# Substitutions in a minibinder designed against a molybdopterin synthase catalytic subunit

The target, the molybdopterin synthase catalytic subunit from Actinomycetes, has the sequence: MSADIVTGITDEPLDASALISSARRDTCGAVASFIGVVRNHDGGESVDAIEYSCHPSSQQILRDIVSEMRDRPGVHRIVAWHRVGHLGIGEDAMVVAVAAEHRAQAFRAVEAIVEDVKAKLPIWKKQELTDGSHNWSGL

The starting binder, a helical protein of 66 residues, has the sequence: DNELEEAKEFARLRRELAKKDEDKYLETAYNFLKKYFSPEDAKEMGKAYRKKFKRIVYEEELRRRR

The site on the target includes a loop bearing H55 and P56, the helix that follows it, and the strand residues W124 and W136. From the binder's first helix, L4 lies against target S57, Q60 and I61, and K8 forms a salt bridge with target D64. Binder F32 and Y36, in the second helix, meet target H55, while binder L33, F37 and M45 gather around the tryptophans.

Every structure here, and every gain, loss or tie, is estimated by computation rather than measured. Each design is built from and compared with the reference, the best design up to that point.

## Y36R, D41E, E44R and R63Y

With Y36R, D41E, E44R and R63Y, the design comes out behind in the prediction. It cannot be placed reliably on the target. In the reference, binder Y36 hydrogen-bonds to target H55 and rests against H55 and P56, while binder D41 touches target W136. A flexible, charged arginine may be a poor substitute for the tyrosine ring, although the substitutions cannot be judged separately.

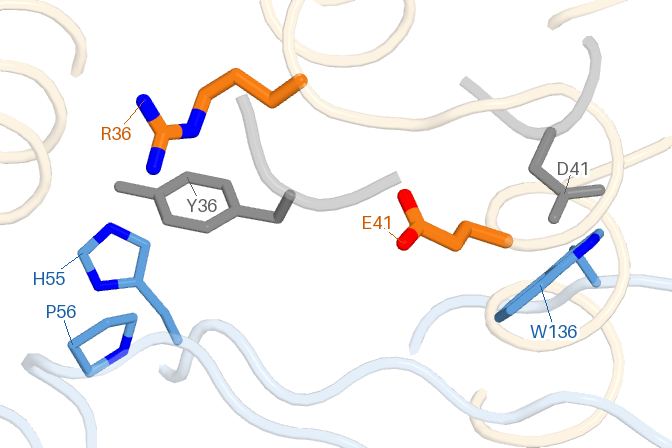
Y36R and D41E near target H55, P56 and W136, with the variant overlaid on the earlier pose, old side chains in gray, new ones in orange and target residues in blue. Throughout, dashed lines are the polar contacts of just the one model drawn; some don't hold up in repeat predictions, and the text doesn't count them.

## N2E

N2E leaves predicted affinity essentially unchanged. Neither side chain makes lasting contact with the target from this position at the start of the first helix, and the starting design remains the reference.

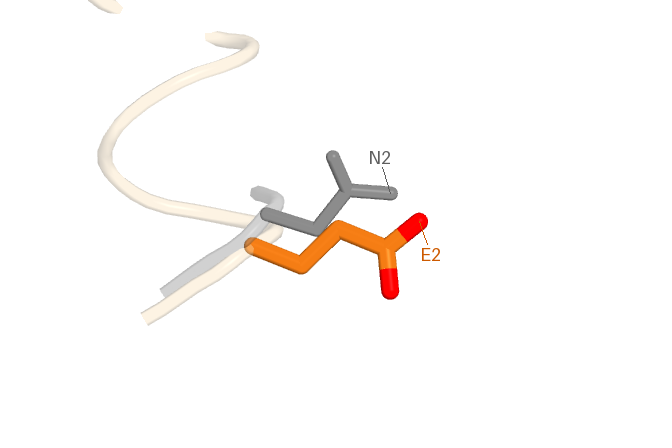
N2E, with no target residue close enough to show.

## E3I, E44I, Y49W and F53H

Together, E3I, E44I, Y49W and F53H are expected to hurt. The model finds no dependable binding arrangement. Binder E3 ordinarily lies against target P56, and binder Y49 against target W124 and G138. The larger tryptophan might crowd the latter patch, but any of the substitutions could contribute.

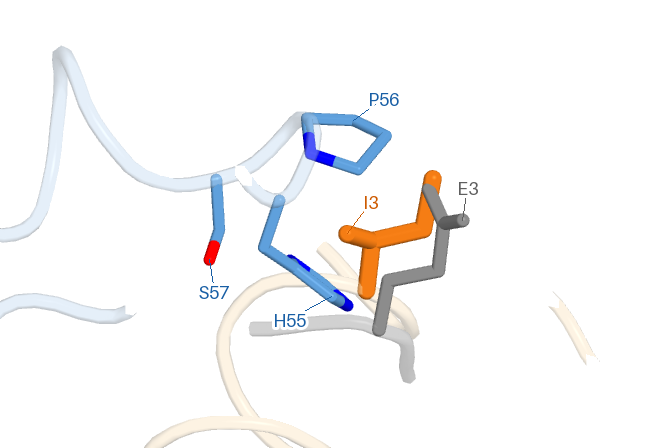
E3I beside target H55, P56 and S57.

## L62E

L62E has no appreciable effect on predicted affinity. This position, late in the third helix, stays clear of the target with either side chain. The substitution is not retained.

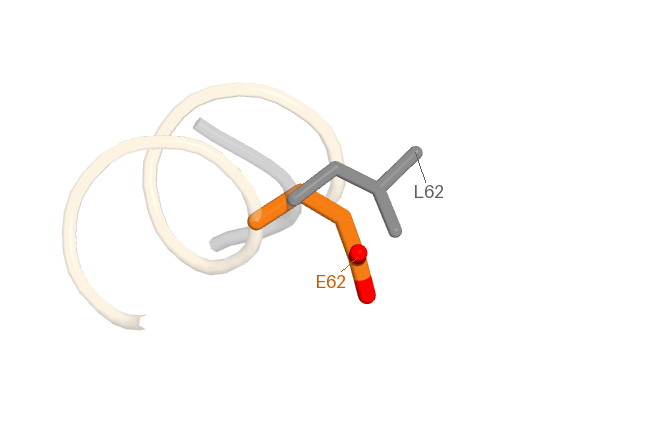
L62E, with the old binder overlaid on the new pose and no target residue in range.

## E40K, A48G and Y58R

Predicted affinity rises with E40K, A48G and Y58R, and this design becomes the reference. Only binder position 48 touches the target, and removing its methyl group leaves it just grazing target W136. Elsewhere, binder K8 gains contact with target I61, and binder F10 and A11 with target L139. Binder R14 loses its hydrogen bond to the target A119 backbone, and binder Y49 leaves target G138. The binder may settle differently, though no single substitution can be credited.

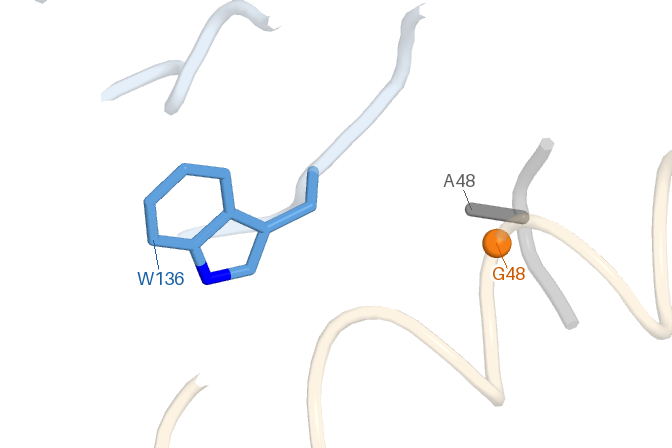
A48G next to target W136.

## M45Q

M45Q is expected to reduce affinity sharply. Binder M45, in the third helix, nestles against target W124 and W136, whereas the glutamine variant has no convincing bound structure. Because the side chains are similar in length, the likely problem is a polar amide where the aromatic rings favor a nonpolar partner.

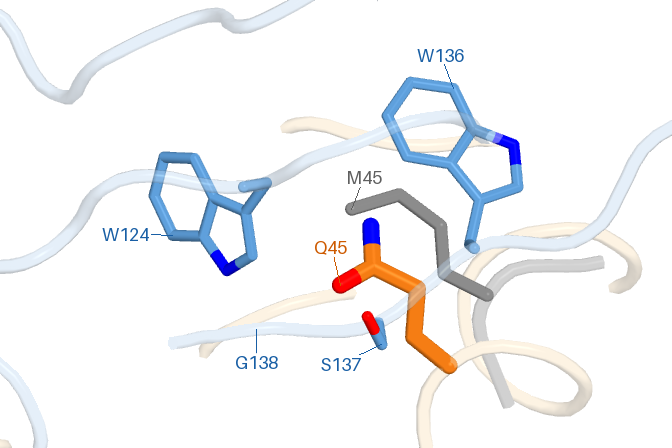
M45Q among target W124, W136, S137 and G138.

## E5R

With E5R, predicted affinity increases greatly, and the substitution enters the reference. The contacts do not explain why: neither side chain engages the target steadily, and binder A11 even loses touch with target L139. The charge reversal might act through longer-range electrostatics or the stability of the first helix.

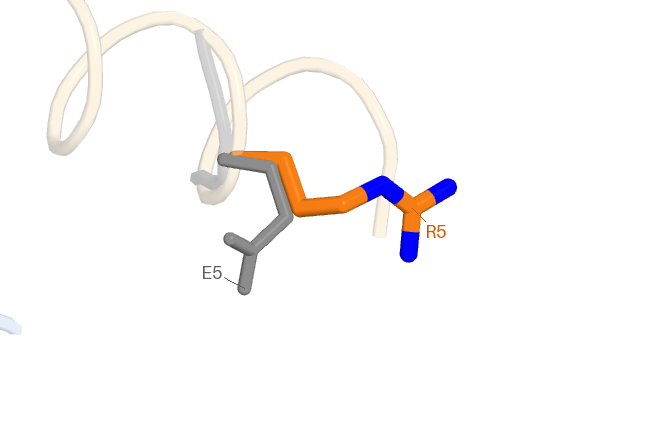
E5R, with no target residue near enough to draw.

## E3D, R15V, Y36V and E44D

The design carrying E3D, R15V, Y36V and E44D comes out far behind in the prediction. The shorter binder D3 and V36 still touch target H55 but no longer reach P56, and valine cannot make the tyrosine's hydrogen bond to H55. Binder L4 also loses its backbone hydrogen bond to target S57, binder A7 leaves target H55, and binder position 15 loses its faint contact with target A119 and K120. Binder D44 keeps a hydrogen bond to target H134 and adds one to W136, which apparently cannot offset the looser fit around the loop.

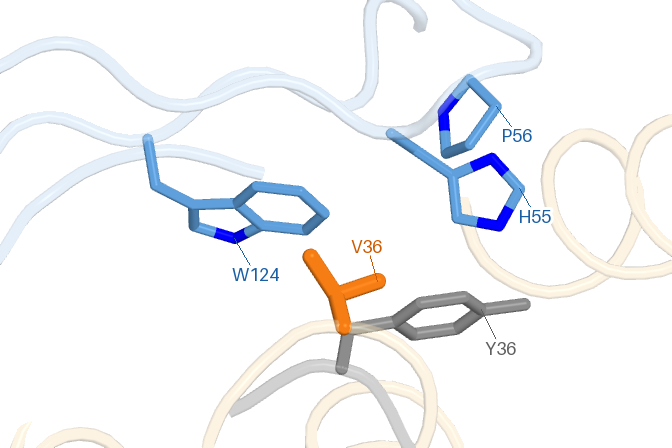
Y36V with target H55, P56 and W124.

## N2E, R14M, R15Q and K47E

The combination of N2E, R14M, R15Q and K47E is expected to enhance affinity, and all four pass into the reference. Binder M14 gives up the arginine's contact with target L139, which binder A11 now touches again. Binder Q15, like its predecessor, only brushes target A119 and K120, and binder positions 2 and 47 remain outside the interface. Removing positive charge near target K120 may help. N2E was neutral alone in the starting design, which points tentatively to the other substitutions.

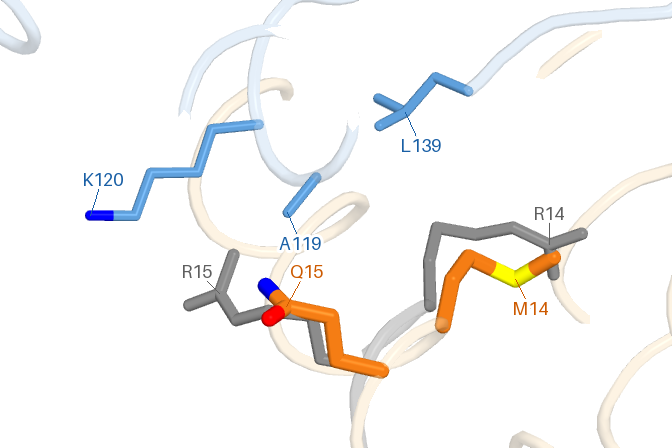
R15Q and R14M near target A119, K120 and L139.

## E3Y, F10W, E44W and M45V

Predicted affinity falls steeply with E3Y, F10W, E44W and M45V. Binder Y3 gains a backbone hydrogen bond to target S57 but leaves P56, as does binder Y36. Binder W10 and A11 lose target L139, and binder F37 loses target S53. Binder W44 lies against target H134 and W136 without the glutamate's hydrogen bonds, while binder V45 still touches both target tryptophans. Despite some new contacts from binder K8 and Q15, the bulky rings may disturb the fit, and valine may fill the methionine's space poorly.

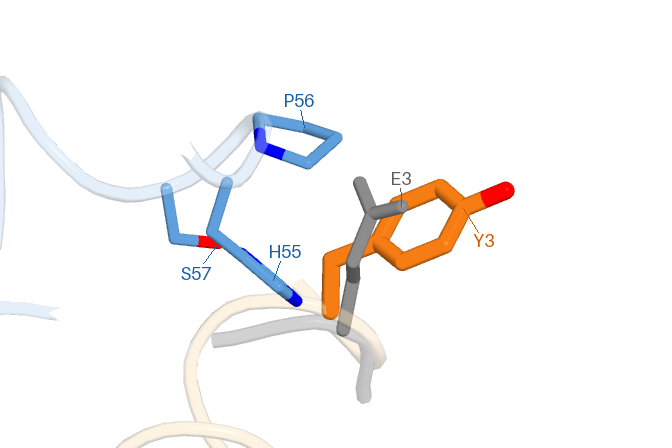
E3Y alongside target H55, P56 and S57.

## K19A

K19A comes out level in the prediction and is not adopted. This binder loop position has no persistent target contact before or after. Binder Y49 gains contact with target W124, with no evident benefit.

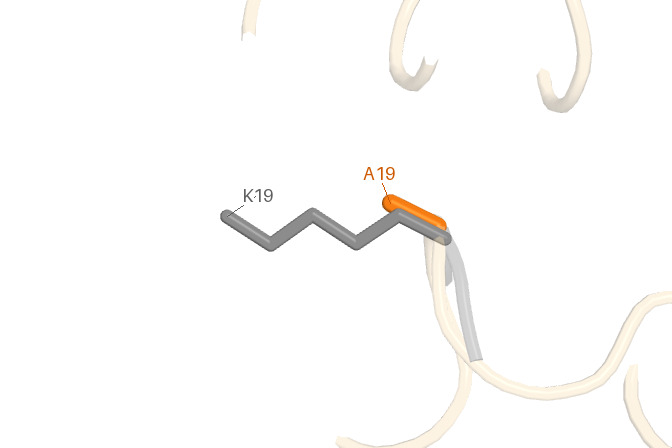
K19A, with no target residue in drawing range.

## L33F, D41F, E44H and K52S

Combining L33F, D41F, E44H and K52S is expected to hurt badly. No reliable complex emerges. In the reference, binder L33 contacts target W124, binder D41 and E44 meet target W136 and H134, and binder K52 hydrogen-bonds to the target G138 backbone. The added rings could overfill this region, and serine is probably too short to replace the lysine.

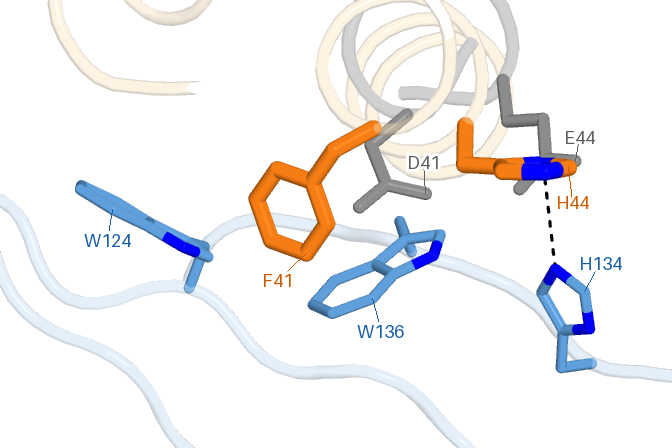
E44H and D41F near target W124, H134 and W136.

## K8Q, L33F, D41N and G48N

Predicted affinity decreases markedly with K8Q, L33F, D41N and G48N. The binder's placement is again uncertain. Glutamine lacks the charge for binder K8's salt bridge to target D64, and asparagine adds bulk where binder G48 skims target W136. L33F recurs from the previous design, but both also alter binder D41, so its role remains unresolved.

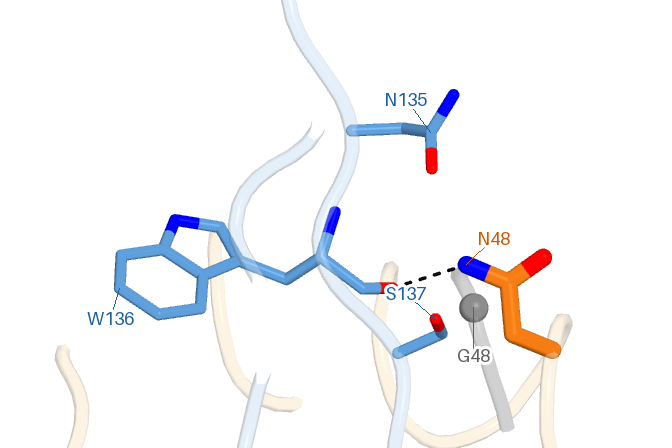
G48N beside target N135, W136 and S137.

## M45G

M45G comes out far behind in the prediction. Glycine removes the side chain that meets target W124 and W136, and no trustworthy arrangement remains. It may also weaken the helix. Taken with M45Q, this suggests that the position needs both bulk and nonpolar character.

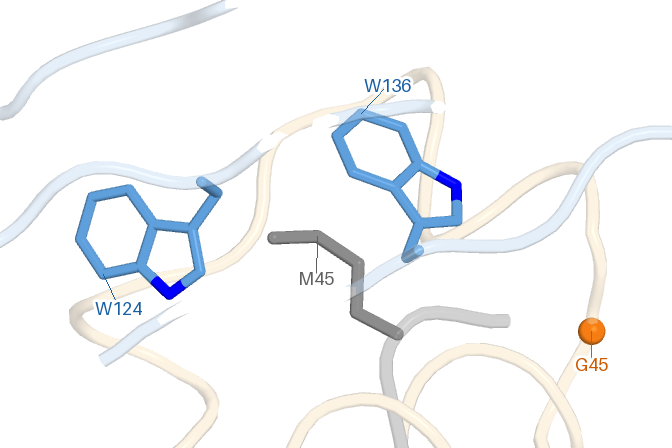
M45G at target W124 and W136, with the variant overlaid on the earlier pose.

## E6D

E6D is expected neither to help nor to hurt, so the reference stands. The shorter side chain keeps its charge and, like the glutamate, has no steady partner on the target. The only gain is a contact between binder Y49 and target W124.

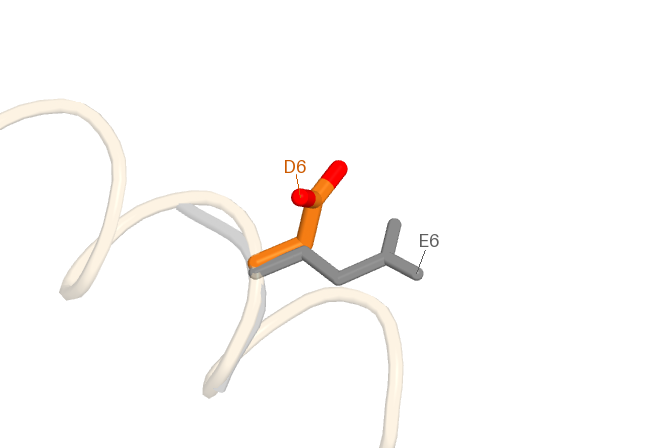
E6D, with no target residue close enough to appear.

## E6D, D23K and K34R

When E6D is joined by D23K and K34R, predicted affinity falls. None of these positions engages the target, yet binder F10 and A11 leave target L139, and binder Y49 loses its hydrogen bond to that residue's backbone. Binder K8 and Q15 gain some packing. Since E6D alone is neutral, the second-helix substitutions, or their combination with it, probably shift the binder indirectly.

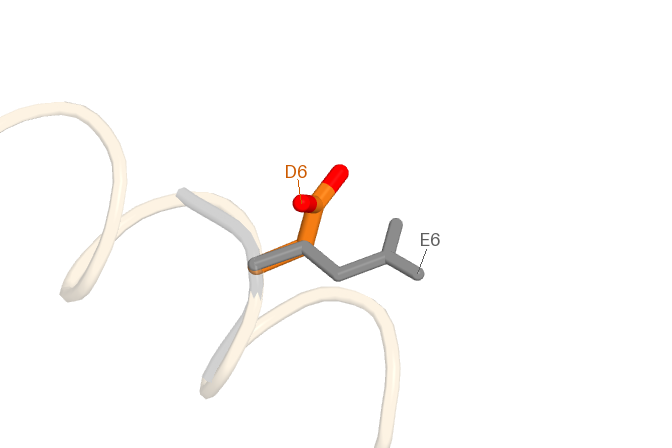
E6D in the combined design, with no target residue near enough to show.

## The final design and the target's preferences

The best design overall carries N2E, E5R, R14M, R15Q, E40K, K47E, A48G and Y58R. It comes out far ahead of the start in the prediction, with a confidently modelled interface.

Its sequence is: DEELREAKEFARLMQELAKKDEDKYLETAYNFLKKYFSPKDAKEMGEGYRKKFKRIVREEELRRRR

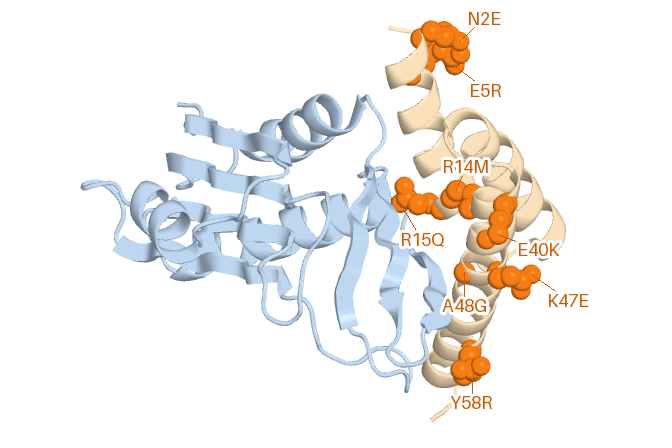
The final complex, with the target in pale blue, the binder in pale orange and side chains that differ from the start as orange spheres.

The predictions favor a nonpolar cluster against target W124 and W136, formed by binder L33, F37 and M45. The clearest evidence concerns M45, where a long hydrophobic side chain is preferred to glutamine or glycine. At the target's H55 and P56 loop, the favored designs keep binder E3, the aromatic F32 and the hydrogen-bonding ring of Y36. Nearby, binder L4 covers target I61, and the positive K8 pairs with target D64.

Around the remaining edge, binder F10, A11 and Y49 meet target L139, while the polar groups of binder E44 and K52 reach target H134, W136 and the G138 backbone. Apart from M45, these preferences rest on modelled contacts and combined substitutions, so they are less certain.

The predictions argue against shortening the side chains at the target loop or crowding the interface with larger rings. They favor largely preserving the core while exploring peripheral charge one position at a time: arginine at binder position 5 is expected to help greatly, but the design adding lysine at position 23 comes out behind.